# Designing a minibinder for a DUF1877 family protein from Hymenobacter

Target sequence: MSITCSLQQIAWPAAEMYVRQPAMLVEVLRAEQEEFIKQWHPRFDSTSWYEAKKARSYDWVVLVKGMLSFSSIAHHLIVHGGQPVGGLEESWQLEGEAQVFHPDEVATLYRALASISLSQADEQFDGDALMVEMFQDFQRFLQEATEVNNALLLFVGP

Starting binder: DNLADYSYAELKQILKVARRQRRYRRAEAAAAGHISPEAKQIDRSHTNMIRELEAAIEEKERQQ

Folding the sequences together gives this model.
Amino acid sequence: MSITCSLQQIAWPAAEMYVRQPAMLVEVLRAEQEEFIKQWHPRFDSTSWYEAKKARSYDWVVLVKGMLSFSSIAHHLIVHGGQPVGGLEESWQLEGEAQVFHPDEVATLYRALASISLSQADEQFDGDALMVEMFQDFQRFLQEATEVNNALLLFVGP
Amino acid sequence: DNLADYSYAELKQILKVARRQRRYRRAEAAAAGHISPEAKQIDRSHTNMIRELEAAIEEKERQQ
């Protein structure tokens, strides 16, 4: 049982364009959703599909309550800080909510999480190897975005 | 987070980000002509975080 989210690295000018013209993002995301459904089968490698788009798919609850719970800065930035793309009509069409994060916000999010050592994460997650591995993957994803000064597009869907 | 673990420069950057996010949310409310209960709660959260950052920055300045 979960709410799915996706995080995608995009250039800041593209993020700005989506904020100004949310209908463009609706078209892109709906097209991507349809392409995902067309390609899906038992052997479909969804990890590679997301990687090709510089993206990750996470359980929203795991991200927020698991991976961000020990950093109030990181938690605040991702839960309350994103700039919404579109309003109620766009959210209804997408069956979810889209937000963008400026590269400075991404770098700040990474800095807040980069200070958390492997031993701190292991202790925090009671040695849950899957949670620790997901956290390390998230740290690497944020590091990559920060290194190239990318924005993030967050989509949270049912 | 322990704000003391951040440098002066880092705290200033986090404060800049927090203020930017609050400005965006306030601009959205102004354009809409109203502020929802949810938006009021988010604004309080931004403001609380900003106050904590400002206090941490003042502490760094006293140590110099």

Every structure and every change in binding described here is a prediction, not a measurement.

## The first helix

Problem: What happens when the binder's Gln13 goes to Thr, Gln21 to Glu and Ala30 to Arg? Gln13 grazes target Asp104 and Thr108, Gln21 hydrogen-bonds to target Gly81 and Glu105, and Ala30 has no lasting contact.

Solution: Predicted affinity increases greatly, and this variant becomes the current lead. The binder shifts: Thr13 rests against target Glu105 and Glu21 hydrogen-bonds to target His80, while Arg30 stays free. Contacts with target His102 and Gln83 disappear, but the binder gains others with Thr108 and Ala112. The new seating may matter more than any single swap.

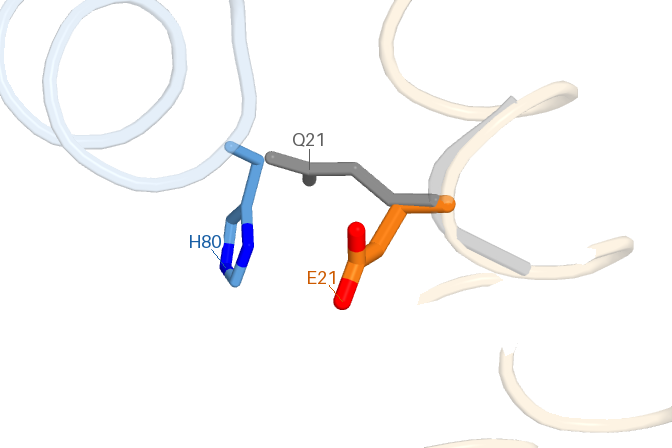
Gln21 to Glu near target His80, with the old binder overlaid on the new pose, the old side chain gray, the new orange and target residues blue. Only one of the repeated predictions is pictured each time, with dashes for its possible hydrogen bonds; the description keeps to bonds found in a majority of the models.

## The N-terminal loop and neighboring helices

Problem: How does the binder fare with Tyr6 to Leu, Glu10 to Trp and Ile14 to Phe? Loop residue Tyr6 lies against target Ile73, Arg111 and Ala112. In the first helix, Glu10 forms a salt bridge with target Arg111, and Ile14 contacts target Ile73 and Thr108.

Solution: The calculation strongly disfavors this variant and cannot place it reliably. Losing a charge pair while adding two bulky rings may spoil the fit.

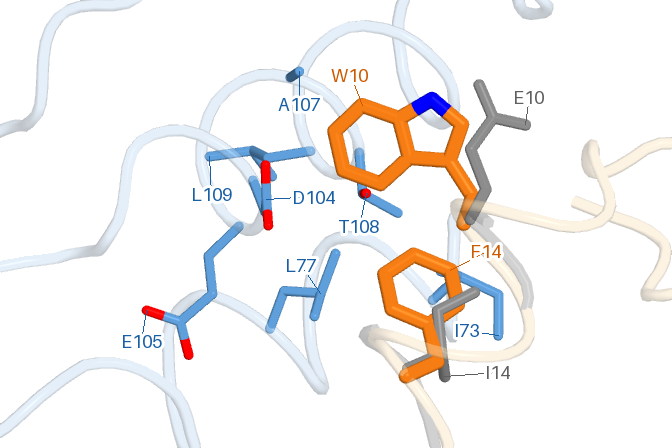
Ile14 to Phe and Glu10 to Trp, overlaid on the earlier pose near target Ile73 and Thr108.

Problem: What about Asp5 to Tyr, Tyr6 to Met and Ala18 to His? Asp5's backbone hydrogen-bonds to target Arg111, Tyr6 covers the patch around target Ile73, and Ala18 brushes target His76.

Solution: Predicted affinity falls steeply, and no dependable complex emerges. Flexible methionine may be a poor substitute for a flat ring, though the other swaps could contribute.

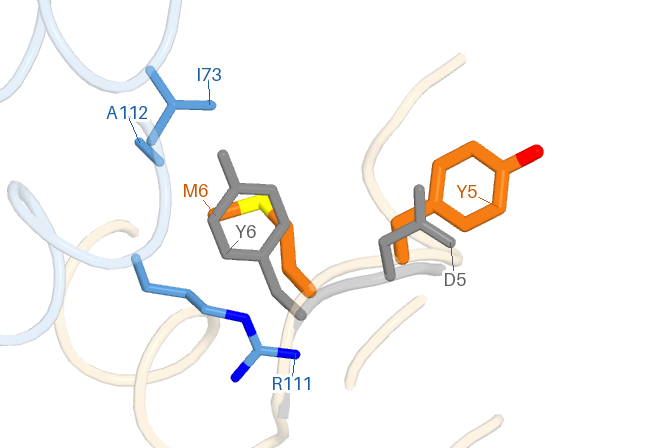
Tyr6 to Met and Asp5 to Tyr, overlaid on the earlier pose near target Ile73, Arg111 and Ala112.

Problem: What follows from Asp5 to Leu, Tyr6 to Phe and Ala9 to Lys? Asp5 and Tyr6 both meet target Arg111, while Ala9, in the first helix, has no steady partner.

Solution: These swaps are predicted to strengthen binding, and the variant becomes the current lead. Leu5 keeps the backbone hydrogen bond, Phe6 adds target Thr108 to the ring's contacts, and Lys9 forms a salt bridge with target Asp104. The binder's Leu3 also reaches target Ile73. Both the nonpolar packing and the new charge pair plausibly help.

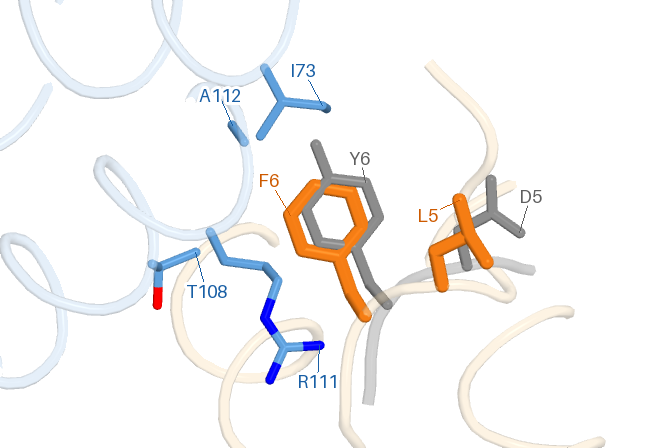
Tyr6 to Phe and Asp5 to Leu beside target Ile73, Thr108, Arg111 and Ala112.

Problem: What is the effect of Asp1 to Tyr, Phe6 to Trp and Met49 to Leu? Asp1 hydrogen-bonds to target Ser71 and Ser72, Phe6 sits between target Ile73 and Arg111, and Met49, in the second helix, leans on target His76.

Solution: The variant is far inferior by the score, and its placement is uncertain. Tyrosine may be unable to reproduce aspartate's hydrogen bonds, and tryptophan may be too large.

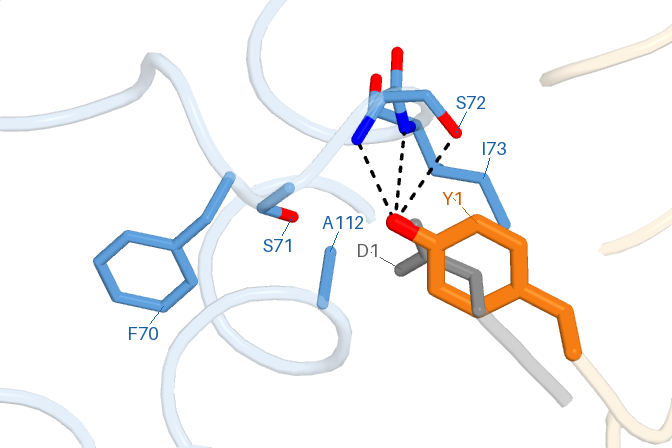
Asp1 to Tyr beside target Ser71, Ser72 and Ile73.

Problem: Suppose Asp1 goes to His, Phe6 to Ile and Val17 to Thr: what then? Asp1 engages the two target serines, Phe6 covers target Ile73, and Val17, in the first helix, touches target His76, His80 and Gly81.

Solution: Predicted binding weakens sharply, with no trustworthy structure. Threonine resembles valine in shape but is more polar, and removing both the carboxylate and the phenyl ring probably costs contacts too.

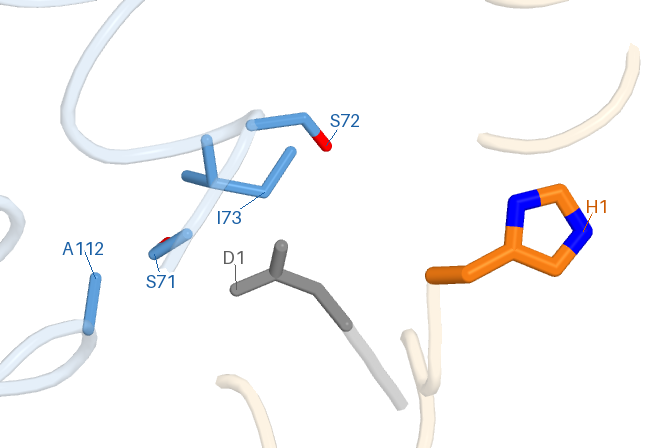
Asp1 to His, overlaid on the earlier pose near target Ser71 and Ser72.

Problem: Where do Phe6 to Leu, Glu10 to Tyr and Glu21 to Gln leave the binder? Phe6 and Glu10 both contact target Thr108 and Arg111, and Glu21 hydrogen-bonds to target His80.

Solution: The calculation disfavors them heavily and settles on no clear arrangement. Glutamine can still hydrogen-bond, so the lost ring and salt bridge are likelier causes.

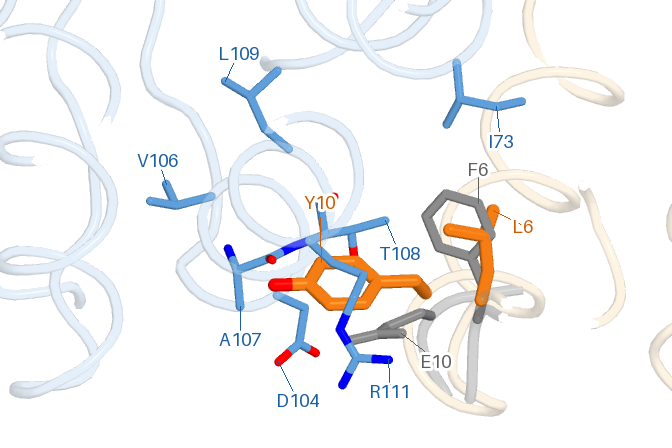
Glu10 to Tyr and Phe6 to Leu, overlaid on the earlier pose near target Ile73, Thr108 and Arg111.

Problem: How do Glu10 to Ser, Thr13 to Tyr and Arg20 to Leu affect the first helix's contacts? Glu10 pairs with target Arg111, Thr13 touches target Glu105, and Arg20 hydrogen-bonds to the backbone of target His80 and Gly82.

Solution: Predicted affinity decreases greatly, and the contacts cannot be read with confidence. Serine cannot form the salt bridge, leucine's side chain offers no hydrogen bonds, and tyrosine may crowd the interface.

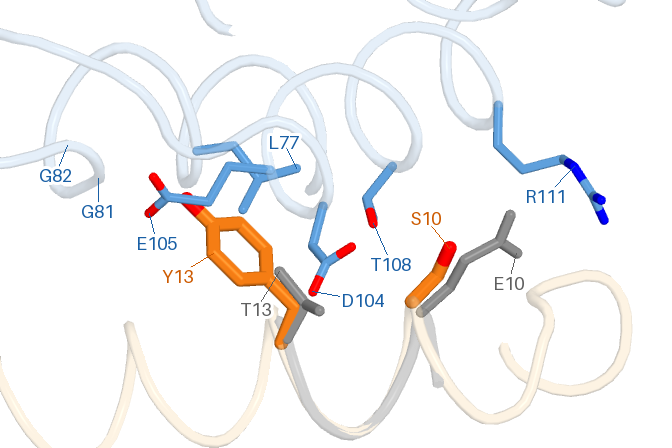
Thr13 to Tyr and Glu10 to Ser, overlaid on the earlier pose near target Glu105, Thr108 and Arg111.

Problem: What comes of Phe6 to Gln, Val17 to Ser and Met49 to Thr? Phe6 packs against target Ile73 and Ala112, while Val17 and Met49 both touch target His76.

Solution: This set is predicted to weaken binding severely, leaving the docking unresolved. Three nonpolar contacts become polar, which probably makes burying them less rewarding.

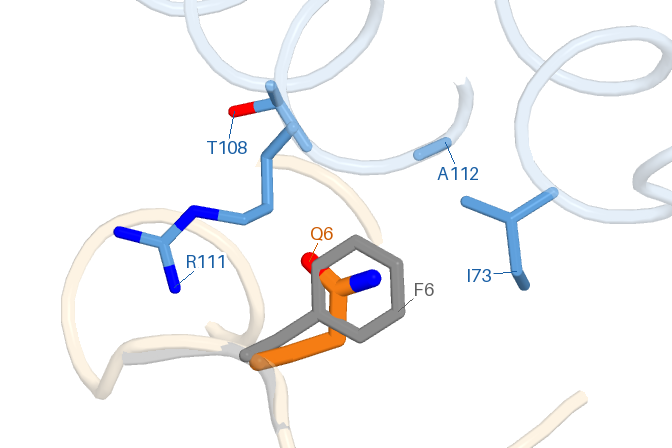
Phe6 to Gln, overlaid on the earlier pose near target Ile73, Thr108, Arg111 and Ala112.

Problem: How do Phe6 to Asn, Ile14 to Val and Met49 to Ser compare with the current lead? Phe6 and Ile14 share target Ile73 and Thr108, and Met49 meets target His76.

Solution: The variant is much inferior by the score and finds no reliable position. All three side chains shrink, but the two that also turn polar are the stronger suspects.

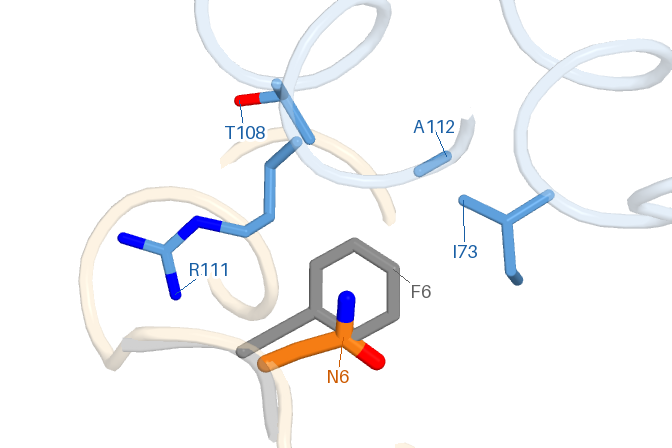
Phe6 to Asn, overlaid on the earlier pose near target Ile73, Thr108, Arg111 and Ala112.

Problem: What do Ser7 to Ala, Lys9 to Arg and Glu10 to Leu do? Ser7 skims target Arg111, while Lys9 and Glu10 form salt bridges with target Asp104 and Arg111, respectively.

Solution: Predicted affinity drops a long way, and the modelled complex is doubtful. Position 9 stays positive and the binder's Phe6 remains, which suggests that losing Glu10's charge is costly.

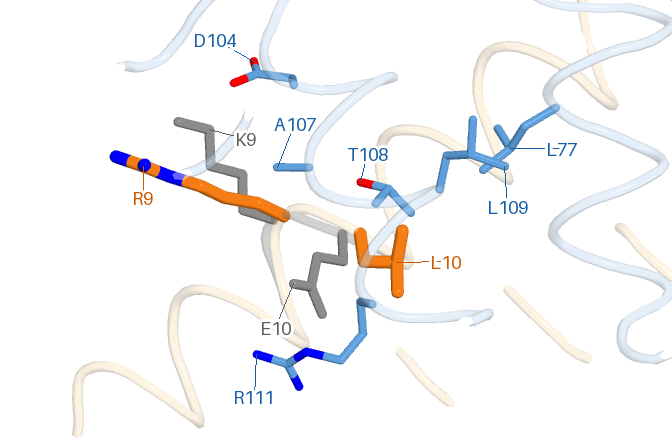
Glu10 to Leu and Lys9 to Arg, overlaid on the earlier pose near target Asp104 and Arg111.

Problem: What results from Lys9 to Val, Arg20 to Gln and Glu21 to Tyr? Lys9 pairs with target Asp104, Arg20 reaches the target backbone at His80 and Gly82, and Glu21 hydrogen-bonds to target His80.

Solution: The calculation disfavors this variant. Val9 hardly reaches target Asp104, Gln20 has no lasting contact, and Tyr21 lies against target His80 without a hydrogen bond. Packing apparently does not repay the lost polar interactions.

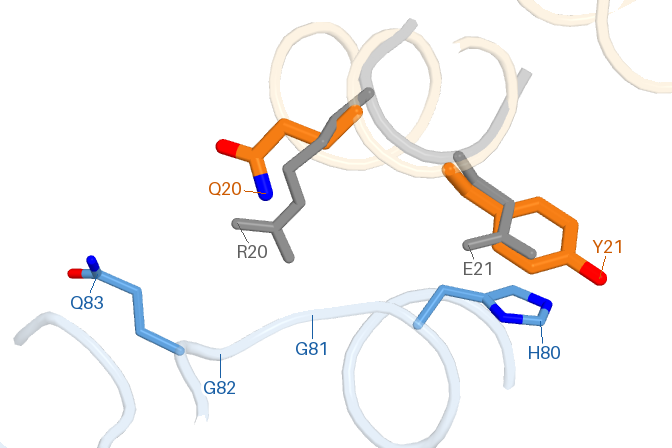
Arg20 to Gln and Glu21 to Tyr beside target His80, Gly81 and Gly82.

Problem: How does the binder respond to Leu5 to Phe, Phe6 to Lys and Arg25 to Tyr? Leu5's backbone bonds to target Arg111, Phe6 packs against that same residue, and Arg25 grazes target His80.

Solution: Binding is predicted to be far weaker, and no convincing pose appears. Lys6 would put a positive charge beside the target's arginine, probably a poor match.

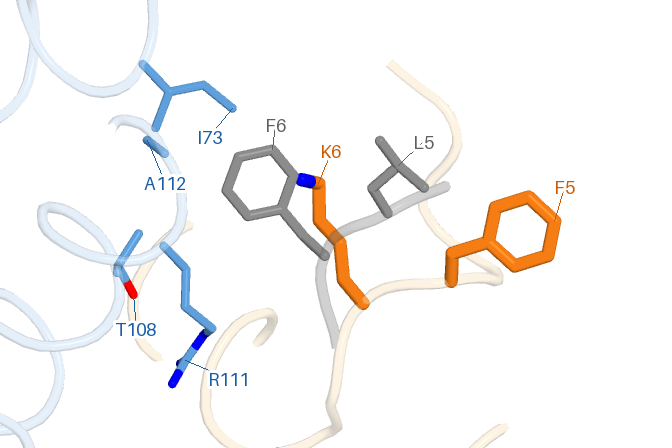
Phe6 to Lys and Leu5 to Phe beside target Ile73, Arg111 and Ala112.

Problem: What changes with Asp1 to Pro, Leu3 to Met and Glu10 to Met? Asp1 bonds to target Ser71 and Ser72, Leu3 touches target Ile73, and Glu10 pairs with target Arg111.

Solution: The score rates this variant far inferior, with its placement in doubt. Two carboxylates vanish, and their nonpolar replacements presumably cannot satisfy those polar partners.

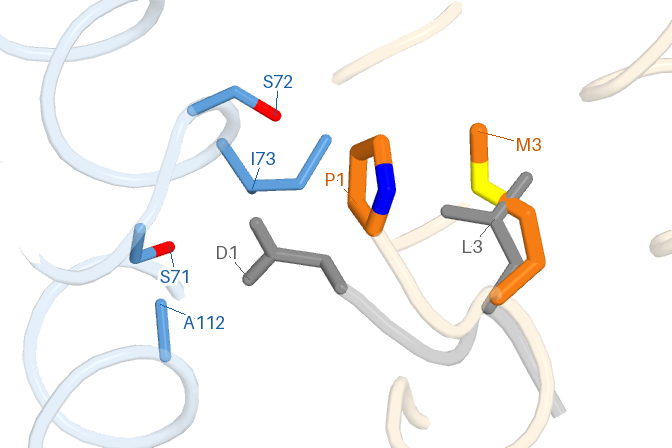
Asp1 to Pro and Leu3 to Met, overlaid on the earlier pose near target Ser71, Ser72 and Ile73.

## Along the first helix

Problem: What if Lys9 goes to Ala, Thr13 to Gln and Arg30 to Ala, all starting residues? Lys9 pairs with target Asp104, Thr13 contacts target Glu105, and Arg30 has no steady partner.

Solution: Predicted affinity decreases markedly. Ala9 loses the salt bridge and Ala30 stays free, while Gln13 gains hydrogen bonds to target Thr108 and the backbone of Asp104. The missing charge pair may matter, but the contacts do not fully explain so large a drop.

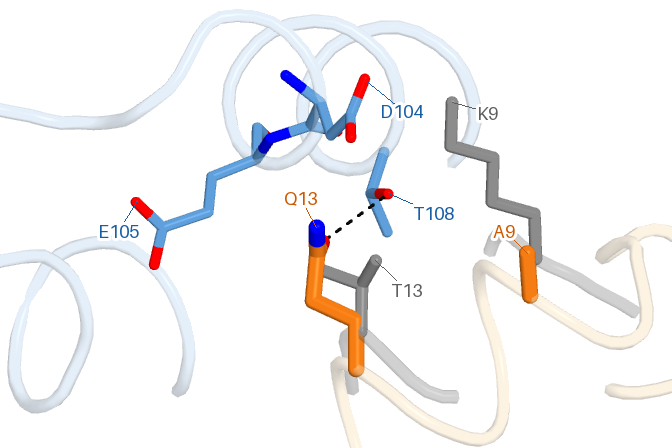
Thr13 to Gln and Lys9 to Ala beside target Asp104, Glu105 and Thr108.

Problem: What is the result of Tyr8 to Glu, Ile14 to Ala and Arg23 to Ala? Ile14 packs against target Ile73 and Thr108, while the other two make no steady contact.

Solution: The calculation favors this variant, which becomes the current lead. Ala14 only brushes target Ile73, Leu77 and Thr108, and Glu8 and Ala23 remain free. Elsewhere, Thr13 reaches target Asp104, and Glu21 and His46 gain contacts with target His76, although Leu3 and Val17 each lose one. A smaller residue 14 may let the helices settle differently, but its effect is not isolated.

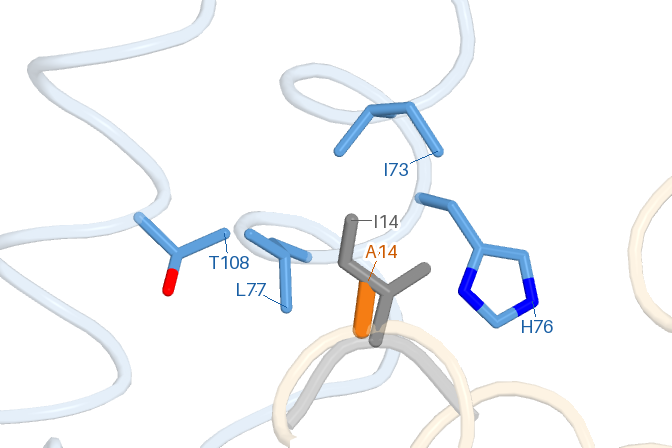
Ile14 to Ala beside target Ile73, His76, Leu77 and Thr108.

## The second helix

Problem: How do Arg19 to Gln, His46 to Leu and Met49 to Leu fare? Arg19 has no steady partner, His46 hydrogen-bonds to target His76, and Met49 touches target Ser72 and His76.

Solution: They are predicted to weaken binding. Gln19 stays free, Leu46 scarcely meets target His76, and Leu49 keeps that histidine but loses target Ser72. New contacts from the binder's Val17 and Ala18 to target His76 apparently do not compensate.

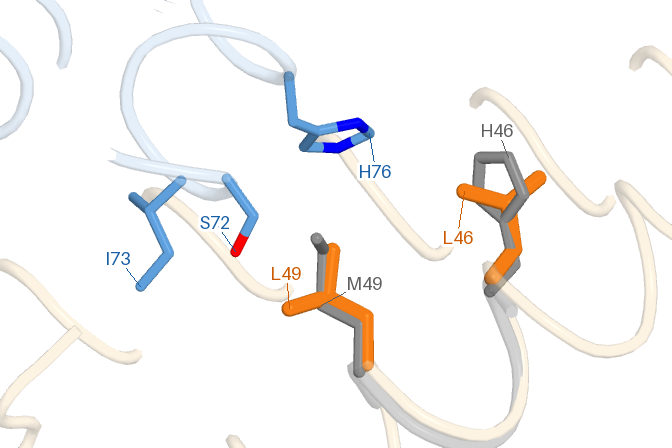
Met49 to Leu and His46 to Leu beside target Ser72, Ile73 and His76.

Problem: What happens when His46 to Leu and Met49 to Leu come with Tyr24 to Asn instead? His46 and Met49 contact target His76 as before, while Tyr24 has no lasting contact.

Solution: This variant is far inferior by the score. The leucines again give up the hydrogen bond to target His76 and the contact with target Ser72, implicating the shared pair. Asn24 makes no steady contact, so its contacts do not explain the larger drop.

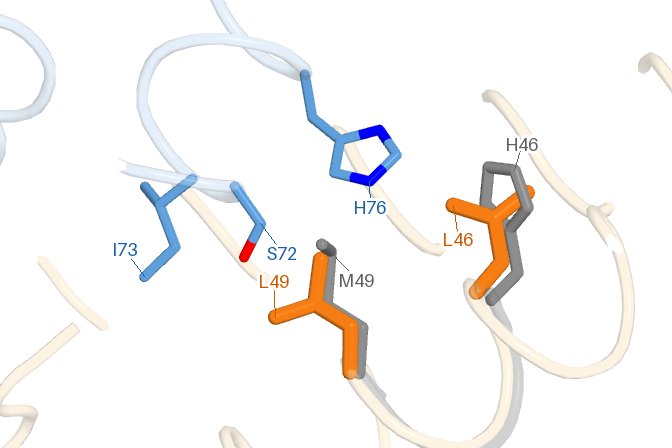
Met49 to Leu and His46 to Leu, in the Asn24 variant, beside target Ser72 and His76.

## The whole interface

The best design carries forward Asp5 to Leu, Tyr6 to Phe, Tyr8 to Glu, Ala9 to Lys, Gln13 to Thr, Ile14 to Ala, Gln21 to Glu, Arg23 to Ala and Ala30 to Arg. Its predicted affinity far exceeds that of the starting binder, and its interface is modelled with confidence.

Final sequence: DNLALFSEKELKTALKVARRERAYRRAEARAAGHISPEAKQIDRSHTNMIRELEAAIEEKERQQ

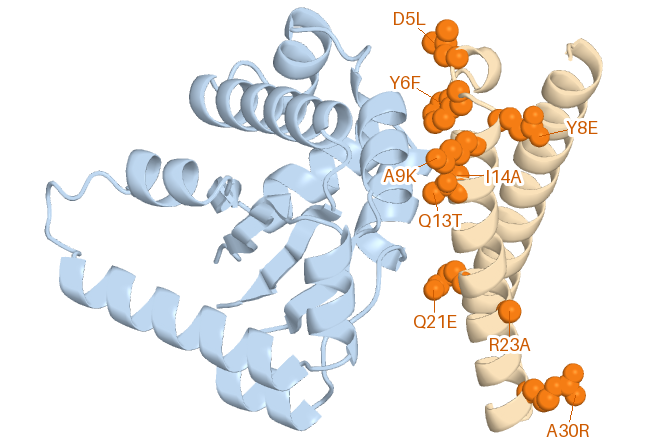
The final complex, with the target pale blue, the binder pale orange and side chains that differ from the start as orange spheres.

Because swaps came in groups, each position's preference is an inference. The predictions favor a phenyl ring at binder position 6, against target Ile73, Thr108, Arg111 and Ala112. They favor complementary charges nearby, with Lys9 facing target Asp104 and Glu10 facing target Arg111, and Asp1 hydrogen-bonding to target Ser71 and Ser72.

Along the first helix, they favor compact residues at 13 and 14, nonpolar Val17, and Arg20 and Glu21 to bond with the target around His80. The second helix contributes His46 and Met49 against target His76.

The calculation disfavors variants with a nonaromatic residue or tryptophan at position 6, uncharged replacements for Asp1, Lys9 or Glu10, polar residues at 17, or paired leucines at 46 and 49.